# Shaping a minibinder against YceD

A phenylalanine on a target loop, nestled between a helix and a strand of the binder, is the landmark of this site. The target is the gammaproteobacterial large ribosomal RNA subunit accumulation protein YceD, and its partner is a 94-residue minibinder. Every structure and shift in binding described here is a computed prediction, with nothing measured.

Target sequence: MGDRPGFDSGGSDPYDARAMGNPLRDRRTAAELASVGQVIEFTDKVSSFEGLAAIVEADLAALDPARMPSDWRESAVSGQLQFGFVDVAGRFPMVSGNATTHVVAVCQRCLEPFRLKLSVELTLLLVDAEQIVDGYEEFEVWELDEPALRPQDIVEELLIMAMPFSAMHDRMAECKAFLPAEASDDEGVQDLKRPFAALRSQMTQNKTDSD

Starting binder: SRRAERLRMRVLRKVVQEVPSLFDDVRYVHTVVEPSDDYARVEIELVDRDGDTLEVIIEVYPADDDDDRRSFDVKITFRTDDGDRITLPESVTL

The two are predicted to dock like this:
Amino acid sequence: MGDRPGFDSGGSDPYDARAMGNPLRDRRTAAELASVGQVIEFTDKVSSFEGLAAIVEADLAALDPARMPSDWRESAVSGQLQFGFVDVAGRFPMVSGNATTHVVAVCQRCLEPFRLKLSVELTLLLVDAEQIVDGYEEFEVWELDEPALRPQDIVEELLIMAMPFSAMHDRMAECKAFLPAEASDDEGVQDLKRPFAALRSQMTQNKTDSD
Amino acid sequence: SRRAERLRMRVLRKVVQEVPSLFDDVRYVHTVVEPSDDYARVEIELVDRDGDTLEVIIEVYPADDDDDRRSFDVKITFRTDDGDRITLPESVTL
Repeated sequence: MGDRPGFDSGGSDPYDARAMGNPLRDRRTAAELASVGQVIEFTDKVSSFEGLAAIVEADLAALDPARMPSDWRESAVSGQLQFGFVDVAGRFPMVSGNATTHVVAVCQRCLEPFRLKLSVELTLLLVDAEQIVDGYEEFEVWELDEPALRPQDIVEELLIMAMPFSAMHDRMAECKAFLPAEASDDEGVQDLKRPFAALRSQMTQNKTDSD
Repeated sequence: SRRAERLRMRVLRKVVQEVPSLFDDVRYVHTVVEPSDDYARVEIELVDRDGDTLEVIIEVYPADDDDDRRSFDVKITFRTDDGDRITLPESVTL
């Protein structure tokens, strides 16, 4: 009985040109993963998570590349996943674990770029989309699109959901002033962009019936 | 379902990412995200360099008869600090 979980993780040969699959990317059914009690310890790059990277890149589209504080695409995405069943009878596959990374975001209070930490912990009941789950309402249900899954897709979706909609430094004291006197002095007179003025004028035209 | 909730949140994020392209020289002051079984909602308060504020409310609902195409109804409401508002309906497909 004493099988040692995770012993075959021989990551001592990372430079094998024909290296076998990355467990994070291999497609397997939730039942297969749960039956063997799969443990996946991983360290990968943000660039390998193409959906997450696309969201971060879109959020940074207006940032001058010279102001980028780090090469966020090369940041590590690390963590652990453990598959199993919710109960001894083995009726419902489950995955638990965590993932952590850092990306770059632009603080919406001060408009300065900063390193943003993303950290998720997960405990998910893995079910088919049409499967009815009764008696486990306290667990977060993860409905699978297909019978086979890539563990990477679960990790990526959770990290995407952890992305703030408006990134800000955790503390106001970390922010520069929104309108620093030093920044306003570089032009001092430039008030050339008034984005809400045009919208406000349009809204006034649409207000004629409120009286 | 949790899957429908995840899809609604994805649509919401996609729409929110378009907000900065609507305006120059604005910043976000406040953001509140409200997911639920029936919809997903975000409220965003923006301020421009003149100190004028604008509240943007984005709500995402499943489309009535297009769930198999992953279509969603989106309402975007702009509200000034004096209470004027305009709502723009949109449809988004993943």

Each candidate changes binder residues in the running best and is compared with it. Changes carry forward only when the candidate ranks better.

## The first helix and the neighbouring sheet

Q: Binder Arg6 lies against target Trp142 and Met161. What does Arg6Gln do?

A: It is predicted to be deleterious, and no reliable pose emerges. Arginine's length or charge probably matters beside this aromatic and acidic patch.

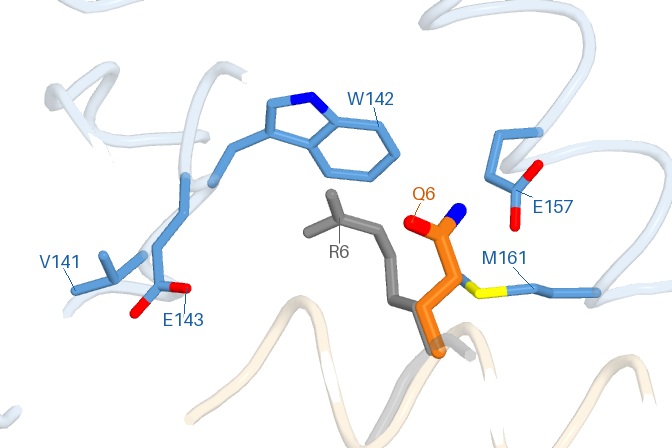
Arg6Gln laid onto the earlier pose, with the old side chain gray, the new one orange and target residues, including Trp142, Glu157 and Met161, blue. These views use one predicted model apiece and draw its polar contacts as dashes; the description keeps to bonds found in a majority of the models.

Q: Binder Arg27 contacts target Arg109, Leu111 and Phe178, while binder Arg79 grazes target Met203. How does Arg27His/Arg79His fare?

A: It ranks about the same. His27 only brushes target Leu111 and His79 has no lasting contact, suggesting that neither arginine is essential.

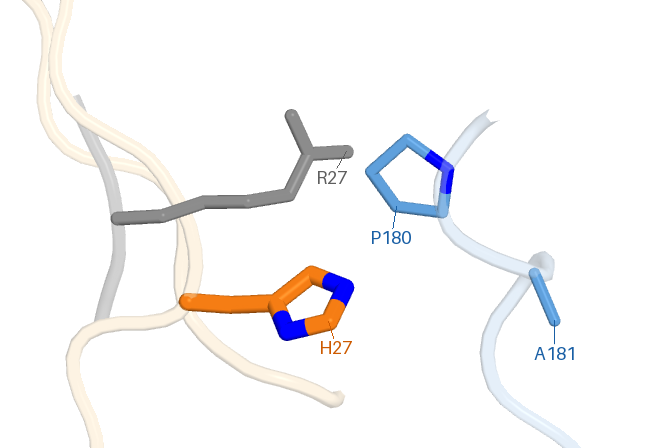
Arg27His near target Pro180 and Ala181, with the old binder laid onto the new pose.

Q: Binder Arg10 forms a salt bridge with target Glu157, and binder Phe23 rests on target Pro195, Phe196 and Leu199. What about Arg10Tyr/Phe23Tyr?

A: The candidate scores below the running best, and its placement is uncertain. Either losing the charge pair or pushing a hydroxyl into a nonpolar patch could be responsible.

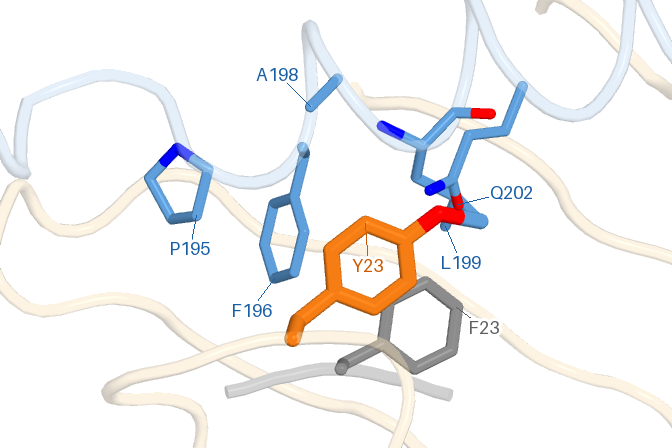
Phe23Tyr beside target Pro195, Phe196 and Leu199.

Q: Binder Val16 touches target Phe165, and binder Tyr28 meets target Gln108 and Ser166. What follows from Val16Lys/Tyr28Ile?

A: This is expected to be a weaker binder. With no dependable pose, the contacts cannot show which change is costly.

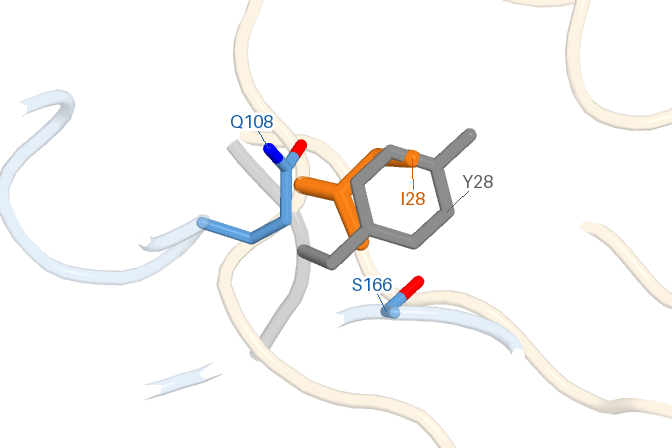
Tyr28Ile with target Gln108 and Ser166.

Q: Tyr28Leu/Phe78Leu replaces that same tyrosine and a ring resting on target Leu199. How does it rank?

A: It ranks worse, again without a trustworthy pose. Both candidates lacking Tyr28 suffer, which hints that its ring is useful, though neither isolates it.

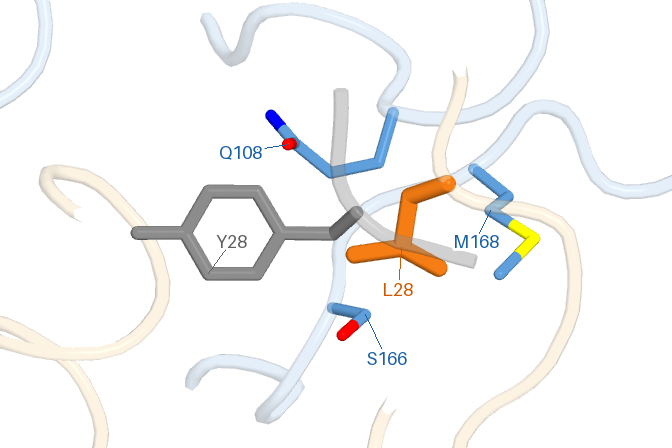
Tyr28Leu with target Gln108, Ser166 and Met168.

## Along the helix, around target Phe165 and Asp59

Q: Binder Val16 touches target Phe165, whereas binder Val42 has no consistent partner. What does Val16Phe/Val42Leu bring?

A: It is predicted to bind more tightly and becomes the running best. Both new side chains meet target Phe165. Larger nonpolar groups plausibly enclose that ring more fully, though their contributions cannot be separated.

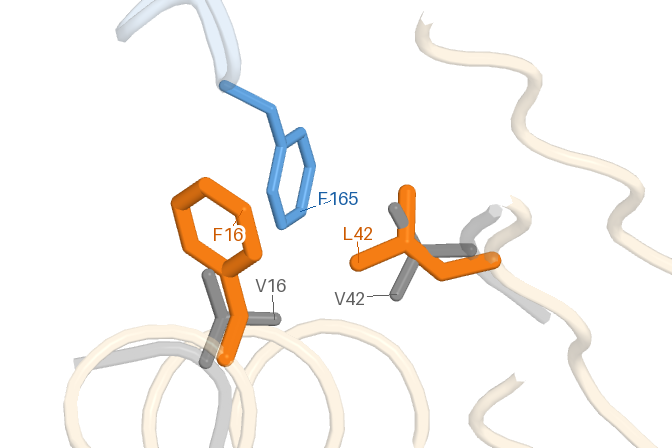
Val16Phe/Val42Leu around target Phe165.

Q: Binder Arg2 now pairs with target Glu140, and binder Arg6 contacts target Trp142, Glu157 and Met161. How does Arg2Trp/Arg6Lys compare?

A: It scores below the running best. Trp2 reaches target Val141, Trp142 and Leu158 but gives up the salt bridge, and Lys6 keeps only target Glu157. The new packing apparently fails to repay those losses.

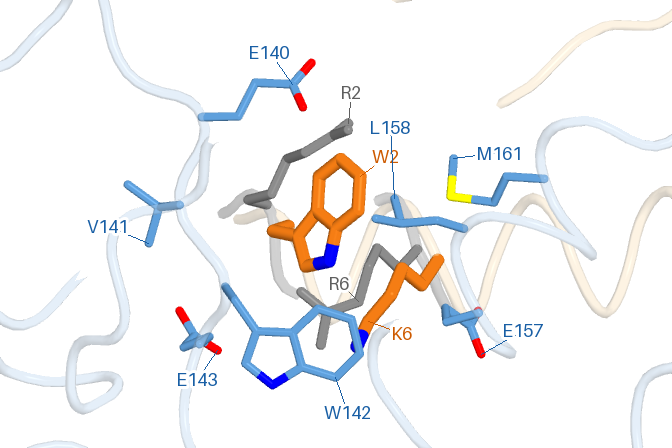
Arg2Trp/Arg6Lys near target Glu140, Trp142 and Glu157.

Q: Binder Pro20, late in the first helix, has no regular contact with the target. What happens with Pro20Arg?

A: The change is predicted to be beneficial and is kept. Arg20 forms a salt bridge with target Asp59 and hydrogen-bonds to its backbone. A long, positive side chain seems well suited to reaching this acid.

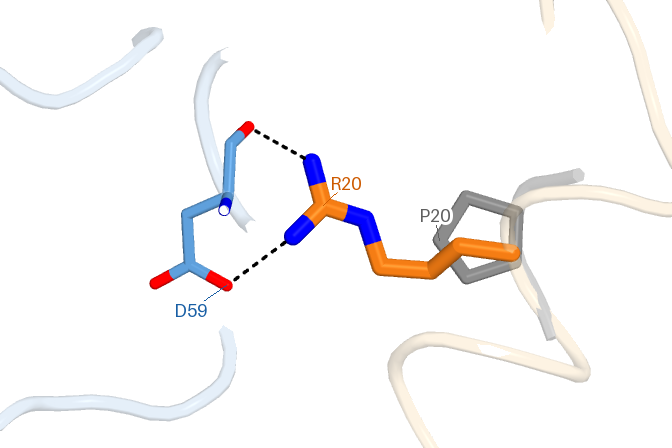
Pro20Arg beside target Asp59.

Q: Binder Gln17 hydrogen-bonds to target Asp59 and the Ile55 backbone, while binder Ile86 touches target Met203. Where does Gln17Tyr/Ile86Leu land?

A: It ranks worse. Tyr17 leans on target Ile55 without those bonds, Leu86 adds target Gln202, and binder Arg13 loses some packing. These shifts may contribute, but neither change can be blamed alone.

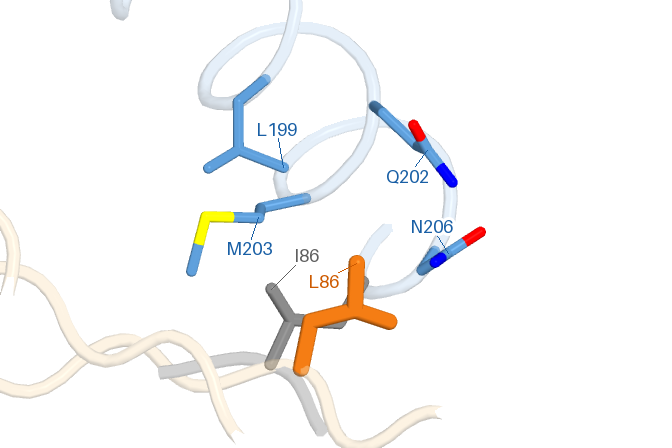
Ile86Leu near target Gln202 and Met203.

Q: Binder Arg10 pairs with target Glu157, and binder Val47 skims target Phe196. What does Arg10Lys/Val47Ile do?

A: It is predicted to be neutral. Lys10 preserves the salt bridge and Ile47 makes no steady contact, so either positive residue appears adequate at position 10.

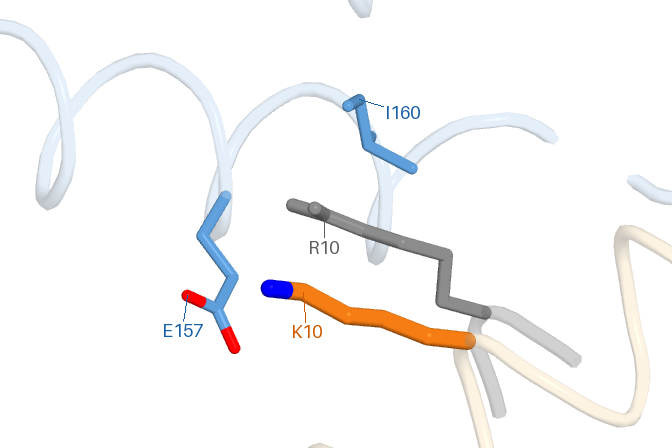
Arg10Lys with target Glu157 and Ile160.

## The binder's N-terminus and the target strand

Q: Binder Arg3 forms a salt bridge with target Asp145, while binder Glu59 has no stable target partner. How does Arg3Leu/Glu59Asp fare?

A: It scores above the running best and replaces it. Leu3 lies against target Glu143 and Asp145, its backbone bonding to the former, while binder Asp59 stays unengaged. Binder Ser1 gains backbone pairing with target Val141 and Glu143, which may outweigh the lost charge pairs.

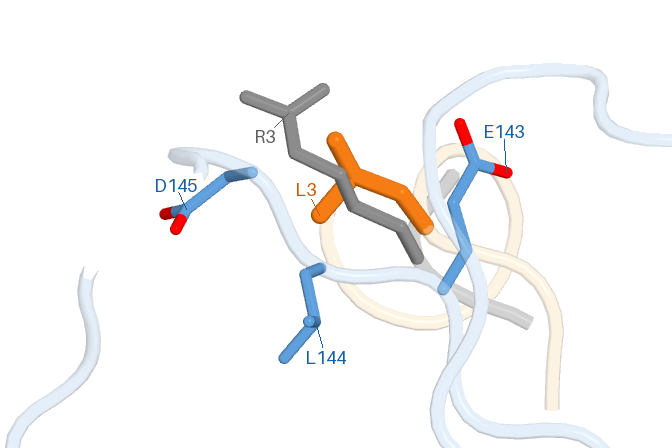
Arg3Leu along target Glu143, Leu144 and Asp145.

Q: Binder Leu3 holds those contacts, and binder Arg6 engages target Trp142, Glu157 and the Glu143 backbone. What comes of Leu3Lys/Arg6Ile?

A: The candidate is predicted to bind more weakly. Lys3 pairs with target Asp145 and Ile6 touches target Trp142, Glu157 and Met161. The terminal backbone pairing and arginine's polar bonds disappear, a likely cost.

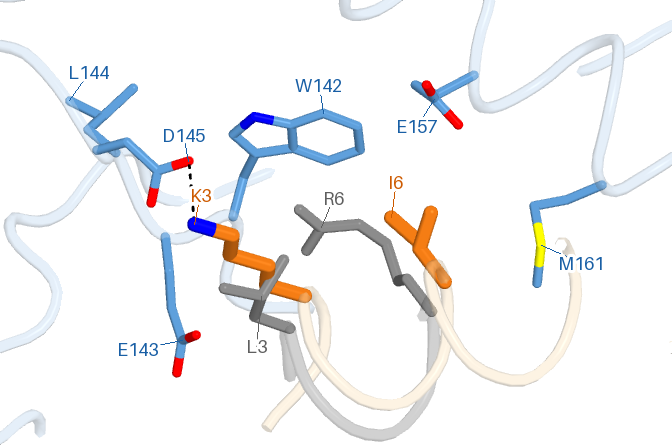
Leu3Lys/Arg6Ile near target Trp142, Asp145 and Glu157.

Q: Binder Arg2 touches target Val141 and bonds to the target Gln131 backbone, while binder Arg70 pairs with target Asp145. What about Arg2Lys/Arg70Leu?

A: A weaker binder is expected. Lys2 retains target Val141 and bonds through its backbone to target Glu143, but Leu70 finds no partner. Losing the salt bridge and binder Ser1's backbone pairing may explain the drop.

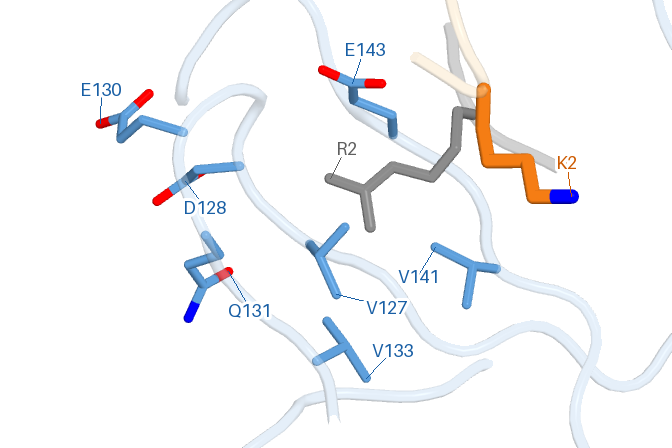
Arg2Lys near target Gln131, Val141 and Glu143.

Q: Binder Ser1 pairs with the target strand, binder Phe16 and Thr31 touch target Phe165, and binder Thr53 grazes target Phe196 and Arg200. How does Ser1Met/Phe16Lys/Thr31Val/Thr53Glu rank?

A: It comes out about level. Met1 adds target Met161, Val31 disengages and Glu53 remains marginal. Lys16 still touches target Phe165 and takes over binder Arg20's salt bridge to target Asp59, so gains and losses may cancel.

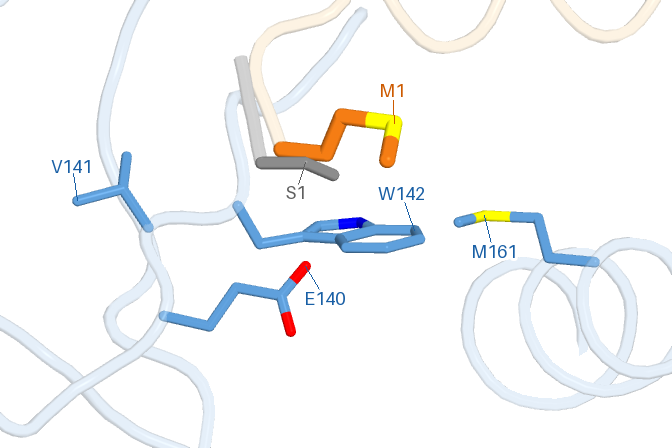
Ser1Met with target Glu140, Val141 and Met161.

Q: Binder Ser1 pairs with target Val141 and Glu143, and binder Met9 now lacks a steady contact. What does Ser1Met/Met9Tyr do?

A: It is predicted to be neutral. Both new residues reach target Met161, and Tyr9 also meets target Phe165. The contacts do not explain why this brings no gain.

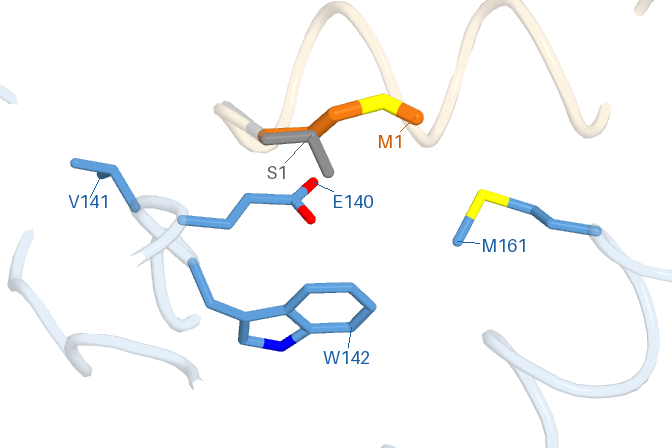
Ser1Met beside target Val141, Trp142 and Met161.

## The sheet facing target Arg200 and Met203

Q: Binder Ser1 bonds to the target strand, Gln17 to target Ile55 and Asp59, and Asp84 to target Lys207, while binder Thr80 touches target Met203. What follows from Ser1Met/Gln17Tyr/Thr80Asp/Asp84Arg?

A: This is expected to be a stronger binder, and all four changes carry forward. Met1 keeps the backbone pairing, and Tyr17 covers target Ile55, Ala58 and Asp59. Binder Asp80 and Asp52 gain salt bridges to target Arg200, while Arg84 lies on target Met203 and Thr204. Since Met1 and Tyr17 also appear in candidates that do not improve, the sheet changes are plausible contributors, but none is isolated.

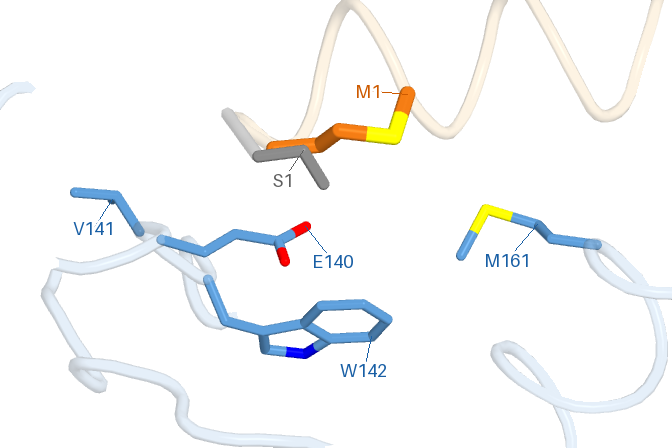
Ser1Met near target Glu140, Val141 and Trp142.

Q: Binder Asp52 touches target Phe196 and pairs with target Arg200, while binder Ser91 has no lasting contact. How does Asp52Glu/Ser91Arg compare?

A: It ranks about the same. Glu52 keeps the salt bridge and Arg91 stays unengaged, suggesting that either acid serves at position 52.

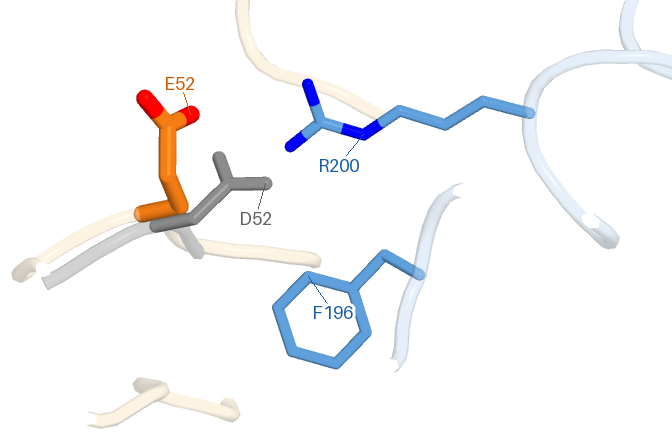
Asp52Glu with target Phe196 and Arg200.

## The whole interface

The overall best carries Ser1Met/Arg3Leu/Val16Phe/Gln17Tyr/Pro20Arg/Val42Leu/Glu59Asp/Thr80Asp/Asp84Arg. It ranks far better than the start, with a confidently predicted interface.

Final binder: MRLAERLRMRVLRKVFYEVRSLFDDVRYVHTVVEPSDDYARLEIELVDRDGDTLEVIIDVYPADDDDDRRSFDVKITFRDDDGRRITLPESVTL

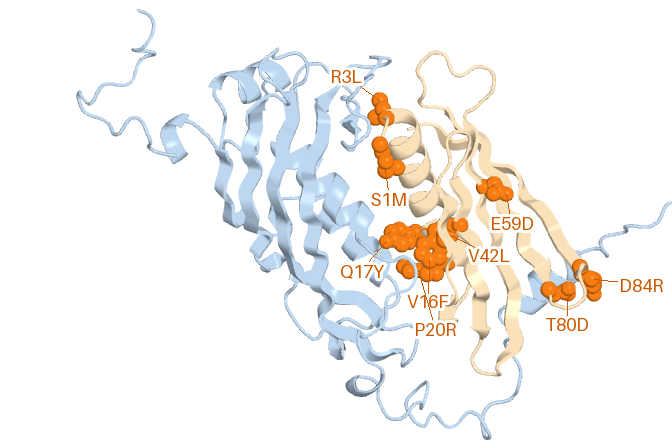
The final complex, with the target pale blue, the binder pale orange and side chains that differ from the start as orange spheres.

The predictions favor a binder that covers both target phenylalanines with nonpolar side chains: Phe16 and Leu42 around target Phe165, and Phe23, Val26, Leu46 and Leu54 around target Phe196. Binder Arg13 also lies on target Phe165 and bonds to the nearby backbone, though no candidate tests it.

Around these patches, they favor complementary charge: arginine at binder position 6 and arginine or lysine at 10 for target Glu157, arginine at 20 for target Asp59, and acids at 52 and 80 for target Arg200. Binder Arg6 and Arg20 have the clearest support, because each is tested alone. At the N-terminus, backbone pairing with target Val141 and Glu143 seems to matter more than whether residue 1 is serine or methionine.

The predictions argue against replacing binder Arg6 or disturbing that pairing and, more tentatively, against changing the binder's rings at 23, 28 and 78. Extra contacts alone do not assure tighter predicted binding.